Designing a nanobody against a DUF6176 family protein

The target is a DUF6176 family protein from Traorella massiliensis: MKGDHMKCECSRFRVIEGKSALVDEWLSFLNHHIKETSLTLVDEKIYVEAIFRERNDEGEFLYWFTLEDEGGQKVEESTSWIDQKHLEYWYACIDEDYSSMTLESEVLLIHPDVNL

The starting nanobody, numbered sequentially along its chain, is: QVQLQESGGGLVQAGGSLRLSCAASAAISSFFRVGWYRQAPGKERAAAAAATSGGTTRAADSVKGRFTISRDNAKNTVYLQMNSLKPEDTAVYYCAAKKSVYSGDQYWGQGTQVTVSS

Here is the predicted structure of the unmutated complex.
């Protein structure tokens, strides 16, 4: 495993107007099932996935931070029931017509005791 | 890298029709979302129509009922059928493709001009 093959990205997605309560339910679902959700990261080759939420005068946003290897299974290809329910929330909550953005890390520091 | 190339733009009278094509260098079935955006002079680029890998299609309210997105996986091509064109539809039309659900960025074509005369 070489650090120069890992991608560290943060992507911003807009929540559909009026869907804040459904996002609450979605994030609660993910946190309630954290063990099962974490197991889905193995085939996806995702080492860290964190979701952040922001509300401002432009709207409501979710930020998706990931640290991953290339070549993992895409979540949309998963047959896991938890990933399928996660995607149902995605389709219901995320405004795909909004111009989302992805930022790649300029600096990635990992504690030397973390084994990747 | 994915290459997208638009064609089919041109000049058309109001009420007319055009079909835009977008040829992709990679299998269009491998993308989570493919779509068409447009940018009118002095305006920001905005979504016109899109299709997801699950088969769902969407059109912006301003073009709903007039624009239809479709795809031909065998020809690796995405189409935008534009009917009942209005002068307000005048814009550069861009094909775009989103690789996976978590991708914030899209691959973009170079654009094709559509001009609708009154």
């Amino acid at each position: 495993m070489k650090g120069d093959h890992m991608k560290c990205e943060c992507s911003r997605f807009r929540v559909i107007e009026g869907k804040s309560a459904l996002v609450d339910e979605w994030l609660s679902f993910l946190n309630h099932h954290i063990k099962e959700t974490s197991l889905t990261l193995v085939d996806e080759k995702i080492y860290v996935e964190a979701i952040f939420r922001e509300r401002n005068d432009e709207g409501e946003f979710l930020y998706w931070f990931t640290l991953e290897d290339e070549g993992g299974q895409k979540v949309e290809e998963s047959t896991s029931w938890i990933d399928q329910k996660h995607l149902e929330y995605w389709y219901a909550c995320i405004d795909e017509d909004y111009s989302s953005m992805t930022l790649e890390s300029e600096v990635l520091l990992i504690h030397p005791d973390v084994n990747l | 890298q994915v290459q997208l190339q638009e064609s089919g733009g041109g000049l058309v009278q109001a009420g007319g029709s055009l079909r835009l094509s977008c040829a992709a260098s990679a299998a269009i079935s491998s993308f989570f979302r493919v779509g068409w955006y447009r940018q009118a002079p002095g305006k920001e680029r905005a979504a016109a129509a899109a299709a997801t890998s699950g088969g769902t299609t969407r059109a912006a309210d301003s073009v709903k009922g007039r624009f239809t997105i479709s795809r031909d996986n065998a020809k690796n091509t995405v189409y935008l059928q534009m009917n009942s064109l209005k002068p307000e539809d005048t814009a550069v039309y861009y094909c775009a493709a989103k690789k996976s659900v978590y991708s914030g960025d899209q691959y973009w074509g170079q654009g094709t001009q559509v001009t609708v005369s009154s």

All structures and binding outcomes here are computer predictions, not measurements.

1. Imagine a binder that differs from the starting design, the first incumbent, only by Arg33→Ser in CDR1 and Tyr102→Ser in CDR3. Arg33 contacts the target's Glu96 and forms a salt bridge with Asp97, while Tyr102 lies against Trp64, Val75 and Trp90 and hydrogen-bonds to His86. How would affinity compare? It is predicted to be lower, so the incumbent stays. No reliable binding pose emerges. Serine supplies neither a charge nor a broad surface, so either edit could be responsible.

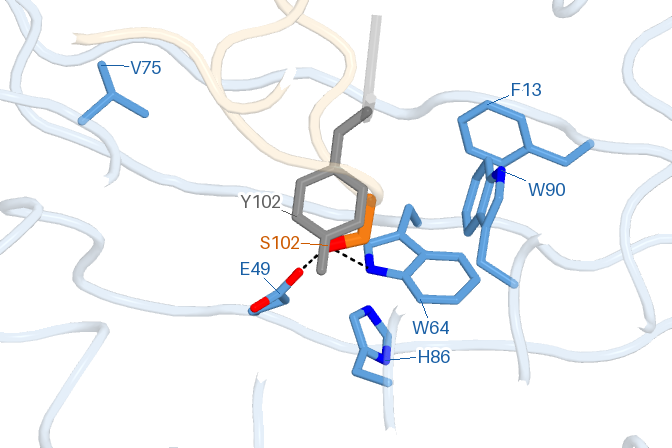
Tyr102→Ser near the target's Trp64, His86 and Trp90, with the old side chain gray, the new one orange and target residues blue. Each close-up shows one of several predicted models, with close polar atoms joined by dashes; the description keeps to bonds found in a majority of the models.

2. Do the CDR3 edits Lys99→Thr, Tyr102→Glu and Asp105→Gly hurt or help? Lys99's backbone bonds to the target's Lys74, Tyr102 sits among its aromatic residues, and Asp105 bonds to its Thr102. Neither: predicted binding is about the same, and the edits are dropped. Thr99 and Gly105 retain backbone bonds, which need no particular side chain. Glu102 still reaches the target's Val75, Trp90 and His86, perhaps enough to offset its position near the like-charged Glu44 and Glu49.

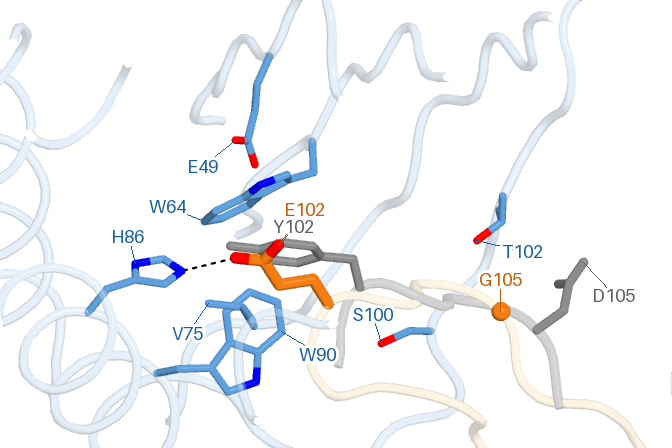
Tyr102→Glu and Asp105→Gly, with the target's Glu49, His86, Trp90 and Thr102.

3. How is the thermodynamic favourability of binding affected by Phe32→Met, Arg33→Lys and Asp105→Ala? Phe32, in CDR1, rests on the target's Tyr91, Arg33 engages Glu96 and Asp97, and Asp105 holds Thr102. It goes down in the prediction, and the incumbent stands. The model cannot place this binder with confidence. Lysine keeps the charge but lacks arginine's flat hydrogen-bonding group, and methionine lacks a ring; either may matter, though no edit is tested alone.

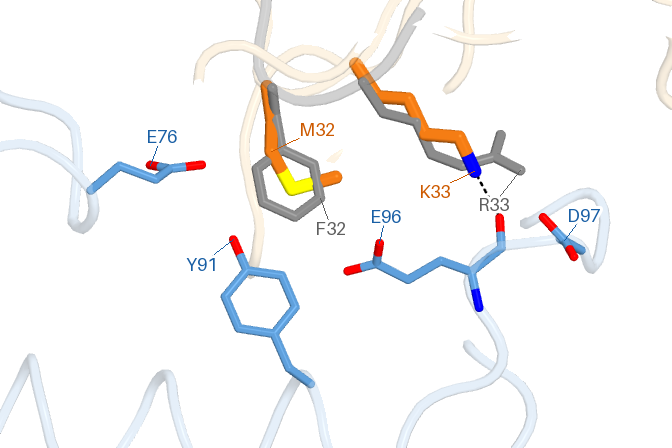
Arg33→Lys and Phe32→Met, with the target's Tyr91, Glu96 and Asp97.

4. Does Ser100→Trp, at a CDR3 position touching the target's Lys74, improve binding? No, it is predicted to be roughly neutral and is not kept. Tryptophan touches the same lysine, while the binder's Val101 loses contact with the target's Leu87. The large ring seems to find no additional partner in this design.

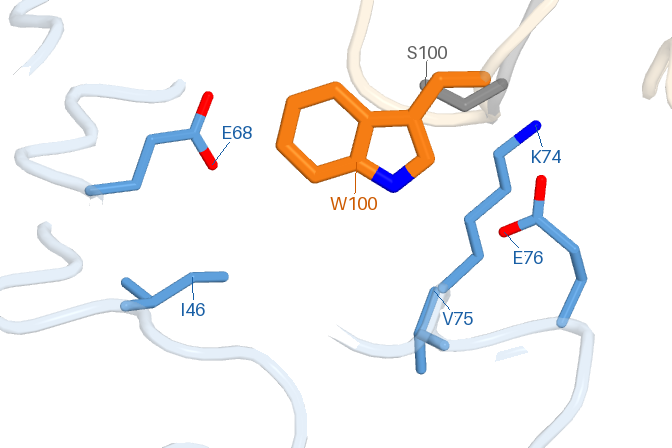
Ser100→Trp, with the target's Ile46, Glu68 and Lys74.

5. Suppose the incumbent takes Thr52→Tyr in CDR2, with Gly104→Ala and Gln106→Tyr in CDR3. Only Gly104 has a steady contact, a backbone bond to the target's Thr102. How would affinity compare? It is predicted to be higher, and this design becomes the incumbent. Tyr52 meets the target's Tyr91, Ala104 fits against its Ser100, Met101 and Thr102, and Tyr106 hydrogen-bonds to Glu96. The binder's Arg33 loses its salt bridge, but framework residues Tyr37 and Ala47 gain hydrogen bonds to the Glu96–Asp97 loop. Putting idle positions to use probably helps, though the credit cannot be divided.

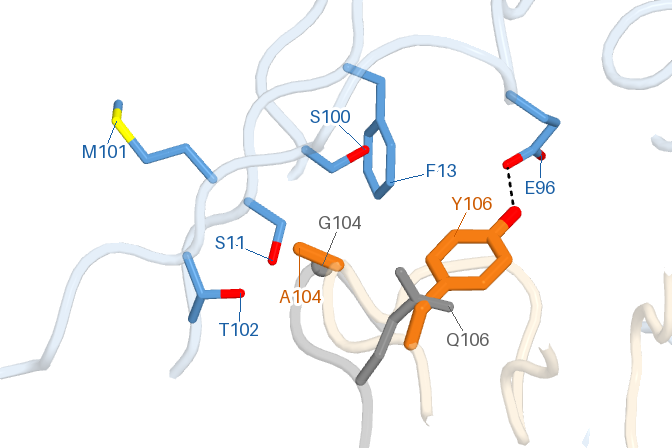
Gly104→Ala and Gln106→Tyr, with the target's Glu96, Ser100, Met101 and Thr102.

6. Does Thr56→Leu, at a CDR2 position now lying against the target's Tyr91, hurt or help? Neither, by the prediction, so threonine stays. Leucine touches the same ring, apparently to similar effect. The binder's Arg33 regains its salt bridge with the target's Asp97, while Ala47 loses its bond to that residue.

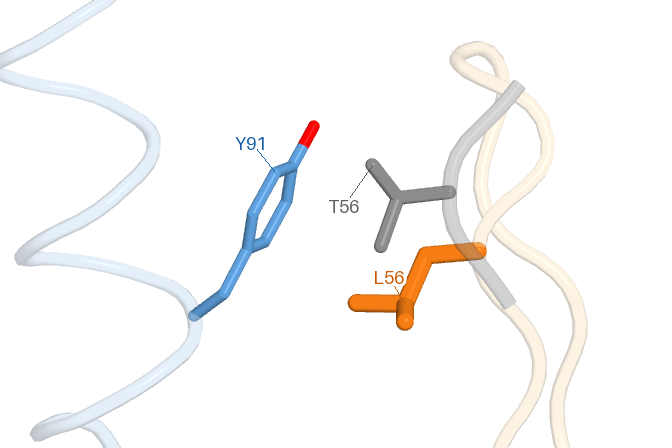
Thr56→Leu beside the target's Tyr91.

7. What do Val101→Ile, Ser103→Asn and Asp105→Asn do to the favourability of binding? In this CDR3 stretch, Val101 contacts the target's Val75, Leu87 and Trp90, Ser103 grazes Phe13, and Asp105 now has no steady partner. Predicted favourability goes up, and all three edits enter the incumbent. Ile101 stays on Val75 and Trp90, Asn103 hydrogen-bonds to the target's Glu9 and Thr102, and Asn105 bonds to Thr102's backbone. The binder's Ser53 and Tyr102 also gain bonds to Glu76 and Glu49, respectively. Neutral amides plausibly suit this acidic surface, although the isoleucine may contribute too.

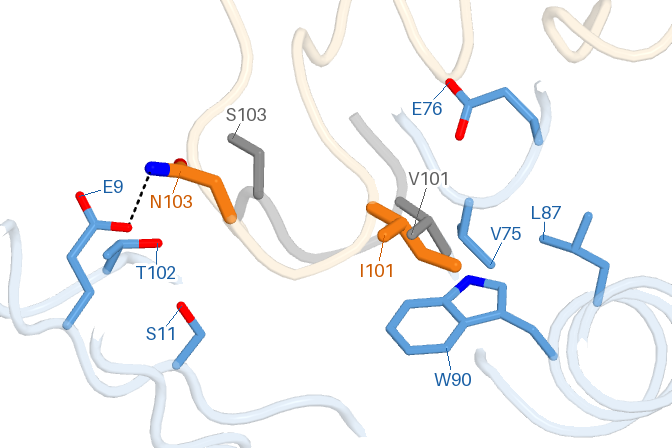
Val101→Ile and Ser103→Asn, with the target's Glu9, Val75, Trp90 and Thr102.

8. Do Arg58→Asp, Ile101→Phe and Tyr102→Gln improve binding? Arg58, in CDR2, bonds to the backbone of the target's Tyr91, and Ile101 touches Val75 and Trp90. Tyr102 lies against Trp64, Thr66 and Trp90 and bonds to Ser11, Glu49 and His86. No, predicted binding is far worse, and the incumbent stays. With no dependable pose, the cause is uncertain: aspartate brings negative charge toward an acidic target, phenylalanine may crowd its site, and glutamine gives up ring contacts.

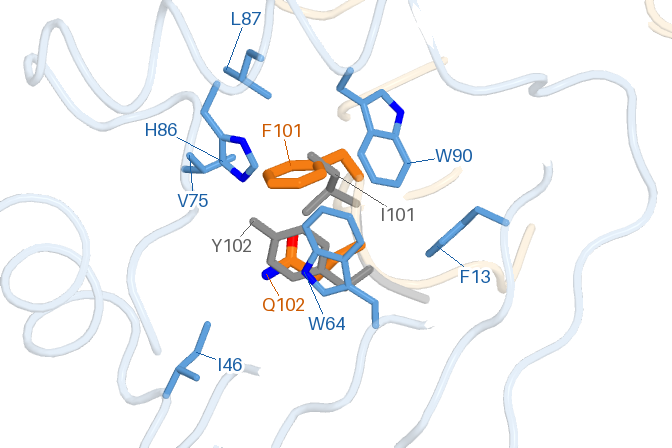
Tyr102→Gln and Ile101→Phe, with the target's Trp64, Val75, His86 and Trp90.

9. Picture the incumbent with only Ile101→Asn, at the position resting on the target's Val75 and Trp90. How would affinity compare? It is predicted to be far lower, and isoleucine is retained. No convincing complex forms in the model. This single edit suggests that the patch needs a nonpolar partner, since an amide there would shed water without good replacement hydrogen bonds.

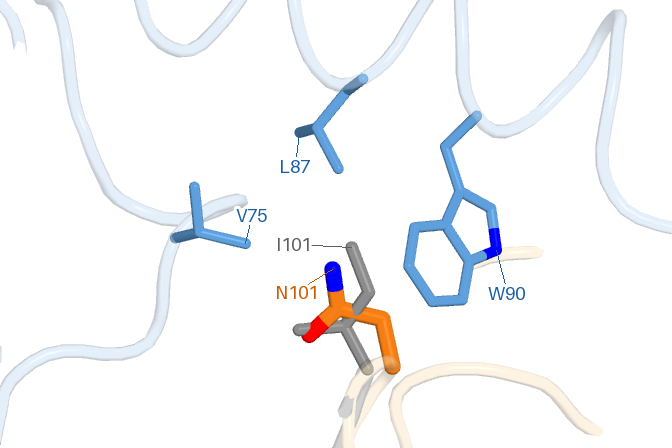
Ile101→Asn, with the target's Val75, Leu87 and Trp90.

10. Do Ser30→Asp and Arg33→Asn in CDR1, with Gly54→Met in CDR2, hurt or help? Ser30's backbone bonds to the target's Lys74, Arg33 lies on Glu96, and Gly54 just brushes Glu76. They hurt predicted binding badly and are discarded. The binder has no trustworthy placement. Adding an acid while removing a base may disfavour the approach to this acidic target, and methionine may not fit where glycine did.

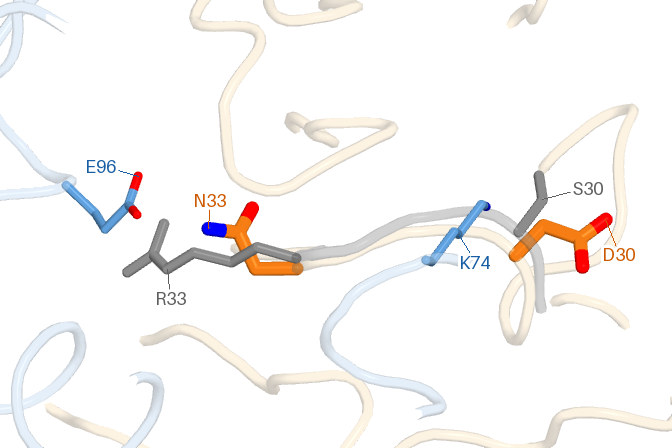
Ser30→Asp and Arg33→Asn, with the target's Lys74 and Glu96.

11. How do Tyr52→Gln, Arg58→Met and Ala104→Tyr affect the favourability of binding? Tyr52 and Arg58 both contact the target's Tyr91, while Ala104 nestles against its Phe13, Ser100 and Met101 and bonds to Thr102. Computed favourability falls steeply, leaving the incumbent in place. The pose is too uncertain to inspect. Two partners of Tyr91 change at once, and a tyrosine may be too large for alanine's niche.

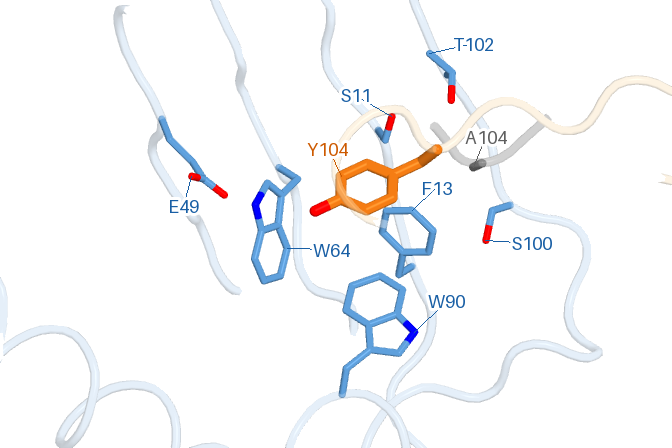
Ala104→Tyr, with the target's Phe13, Ser100 and Thr102.

12. Do Thr56→Leu and Lys99→Pro improve binding? Thr56 touches the target's Tyr91, and Lys99 only skims its Lys74. No, the predicted effect is roughly neutral, and neither edit is kept. Each new residue makes much the same contact as the old, which probably explains the tolerance. The binder's Lys98 gains contact with the target's Glu96, while Ser53 loses its bond to Glu76.

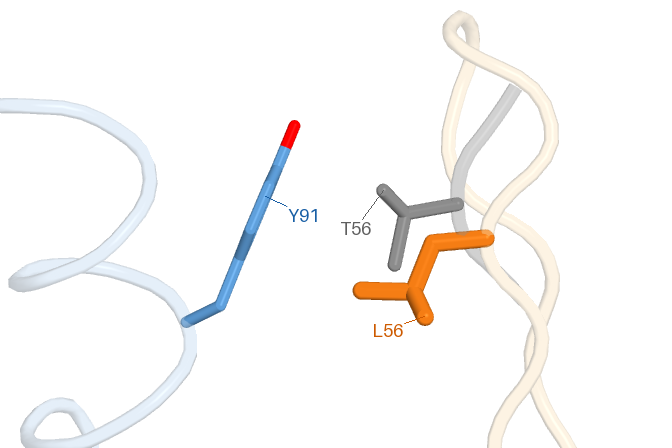
Thr56→Leu next to the target's Tyr91.

13. Consider a version carrying Phe32→Tyr, Tyr52→Phe and Ile101→Leu. Phe32 touches the target's Glu76, Trp90 and Tyr91, Tyr52 touches Tyr91, and Ile101 touches Val75 and Trp90. How would affinity compare? It is predicted to be far lower, so the incumbent holds. Tyr32 leaves Trp90 and bonds to Glu96, Phe52 moves from Tyr91 to Glu96, and Leu101 adds contacts with Leu87 and Glu76. The binder's Tyr37 and Ser53 lose hydrogen bonds, while Arg33 regains its salt bridge. These mixed changes do not readily explain so large a drop.

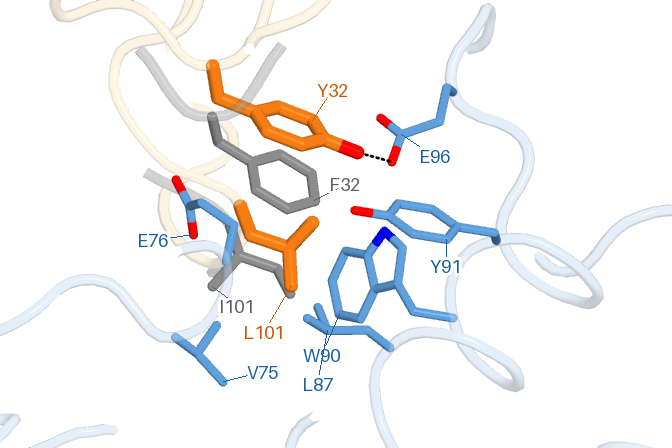
Ile101→Leu and Phe32→Tyr, with the target's Val75, Trp90, Tyr91 and Glu96.

14. Does combining Thr56→Leu with Ser100→Trp hurt or help? Thr56 lies on the target's Tyr91, and the binder's Ser100 now has no lasting contact. It helps predicted binding, and both edits join the incumbent. Leu56 stays on Tyr91, while Trp100 settles against the target's Ile46, Thr66 and Glu68; the binder's Asn105 loosens its hold on Thr102. The ring's new seat, absent in design 4, is the likelier source of the gain and may depend on the intervening edits. Neither edit is tested alone in this background.

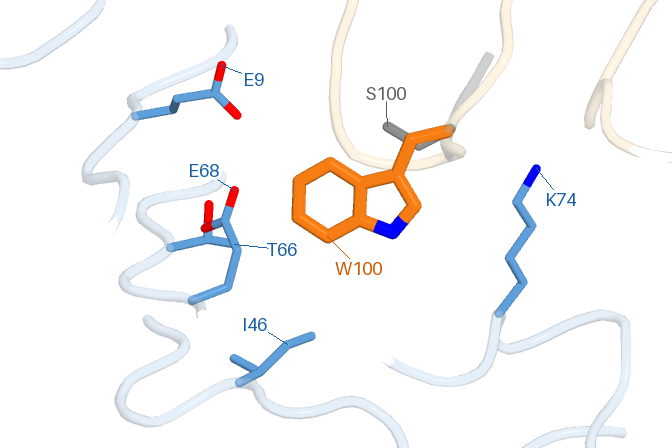
Ser100→Trp, with the target's Ile46, Thr66 and Glu68.

15. What happens to the favourability of binding with Ser30→Tyr, Tyr102→His and Asn105→Gly? Ser30's backbone bonds to the target's Lys74, and Asn105 scarcely meets its Thr102. Tyr102 contacts Ile46, Glu49, Trp64, Thr66 and Trp90 and bonds to Ser11 and His86. It drops sharply in the prediction, and the edits are set aside. No pose is credible. Histidine may fill tyrosine's site poorly, but glutamate was tolerated there in design 2, so the other edits remain suspects.

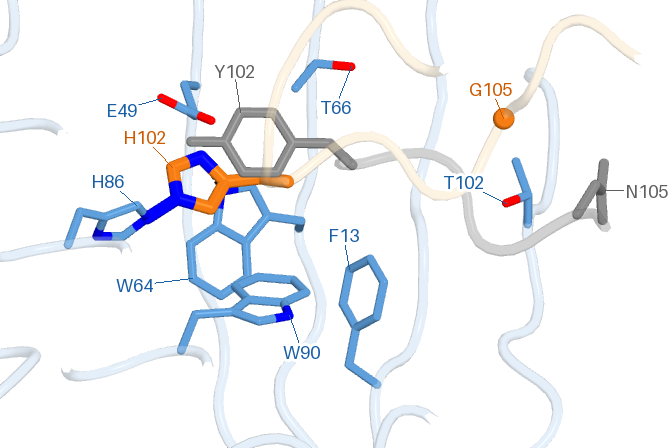
Tyr102→His and Asn105→Gly, with the target's Trp64, His86, Trp90 and Thr102.

16. Does Ala104→Gly improve binding, given that the alanine touches the target's Phe13, Ser100 and Met101 and bonds through its backbone to Thr102? No, it is predicted to be about neutral, and alanine stays. Glycine gives up the packing but keeps the Thr102 bond and adds a backbone bond to the target's Ser11. The backbone here appears to matter more than the methyl group.

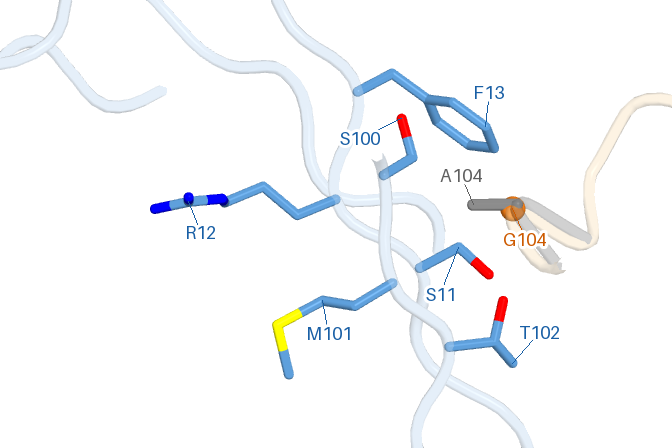
Ala104→Gly, with the target's Ser11, Phe13, Met101 and Thr102.

17. Imagine the incumbent with Arg58→Val, Ile101→Val and Ala104→Gly. Arg58 bonds to the backbone of the target's Tyr91, Ile101 rests on Val75 and Trp90, and Ala104 sits by Phe13 and Thr102. How would affinity compare? It is predicted to be lower, so nothing carries forward. Val58 has no steady contact, Val101 meets the same partners with a smaller side chain, and Gly104 keeps only the Thr102 bond. Since the glycine alone was neutral, the lost arginine or the shortened isoleucine is the likelier cause.

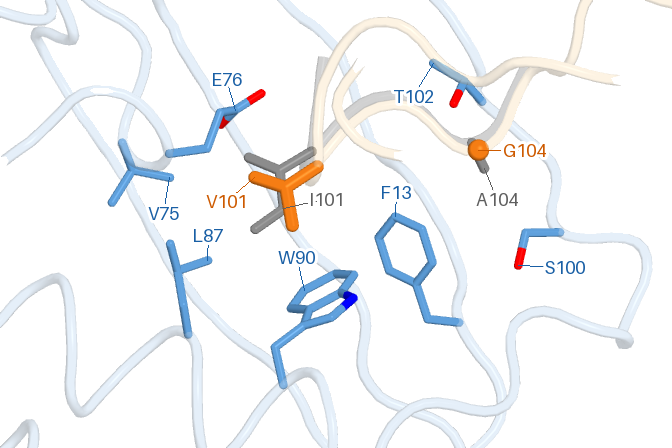
Ala104→Gly and Ile101→Val, with the target's Phe13, Val75, Trp90 and Thr102.

18. Does Phe32→His, at the CDR1 position touching the target's Glu76, Trp90 and Tyr91, hurt or help? It helps in the prediction, and this design becomes the incumbent. His32 leaves Trp90 but stays on Tyr91 and hydrogen-bonds to both Glu76 and Glu96. A compact polar ring probably suits the space between these acids better than a purely hydrophobic one. The binder's Tyr37 and Asn105 gain bonds to the target's backbone, while Tyr106's bond to Glu96 shifts to that residue's backbone.

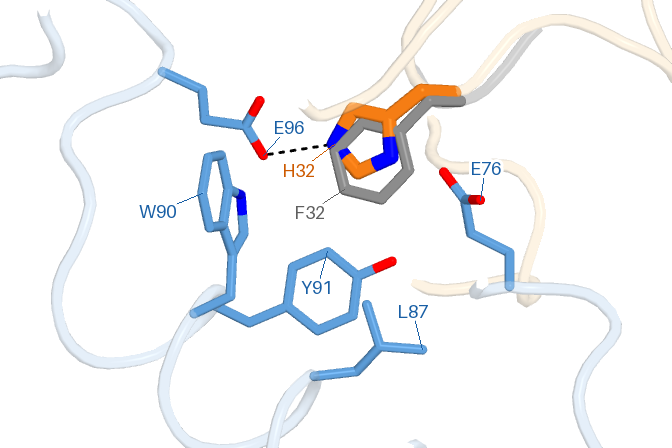
Phe32→His, with the target's Glu76, Tyr91 and Glu96.

Design 18 is the best overall, with a confidently modelled interface and far better predicted binding than the start. It carries the edits of designs 5, 7, 14 and 18: QVQLQESGGGLVQAGGSLRLSCAASAAISSFHRVGWYRQAPGKERAAAAAAYSGGLTRAADSVKGRFTISRDNAKNTVYLQMNSLKPEDTAVYYCAAKKWIYNANYYWGQGTQVTVSS

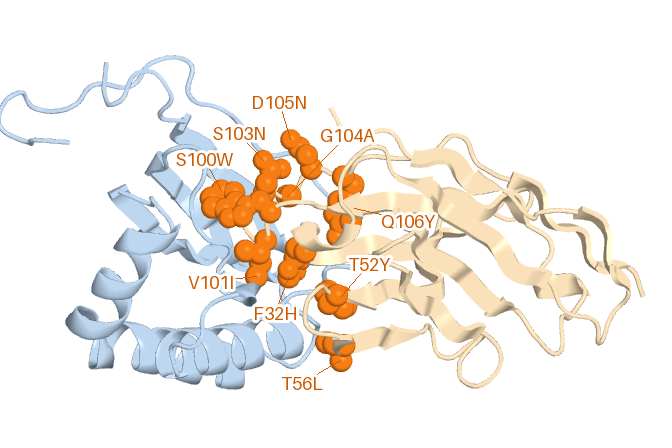
The final complex, with the target pale blue, the binder pale orange and side chains that differ from the start shown as orange spheres.

What does this target want from a binder? In CDR3, the predictions favor a branched hydrophobic residue at 101, preferably isoleucine, against the target's Val75 and Trp90. Beside it, they favor tyrosine at 102 among Trp64, His86 and Trp90, and tryptophan at 100 when it can reach Ile46, Thr66 and Glu68. Along the target's Thr102, they favor a small residue at binder position 104, flanked by asparagines.

Elsewhere, the predictions favor histidine at 32 between the target's Glu76 and Glu96, with the binder's Arg33, Lys98 and Tyr106 facing the acidic Glu96–Asp97 loop and its Tyr52 and Arg58 against Tyr91. Binder positions 56 and 99 appear more tolerant.

The clearest thing to avoid is a polar residue such as asparagine at 101. Every design that replaces Arg33 or Arg58, or puts a ring at 104, also has weaker predicted binding, although those edits always come with others.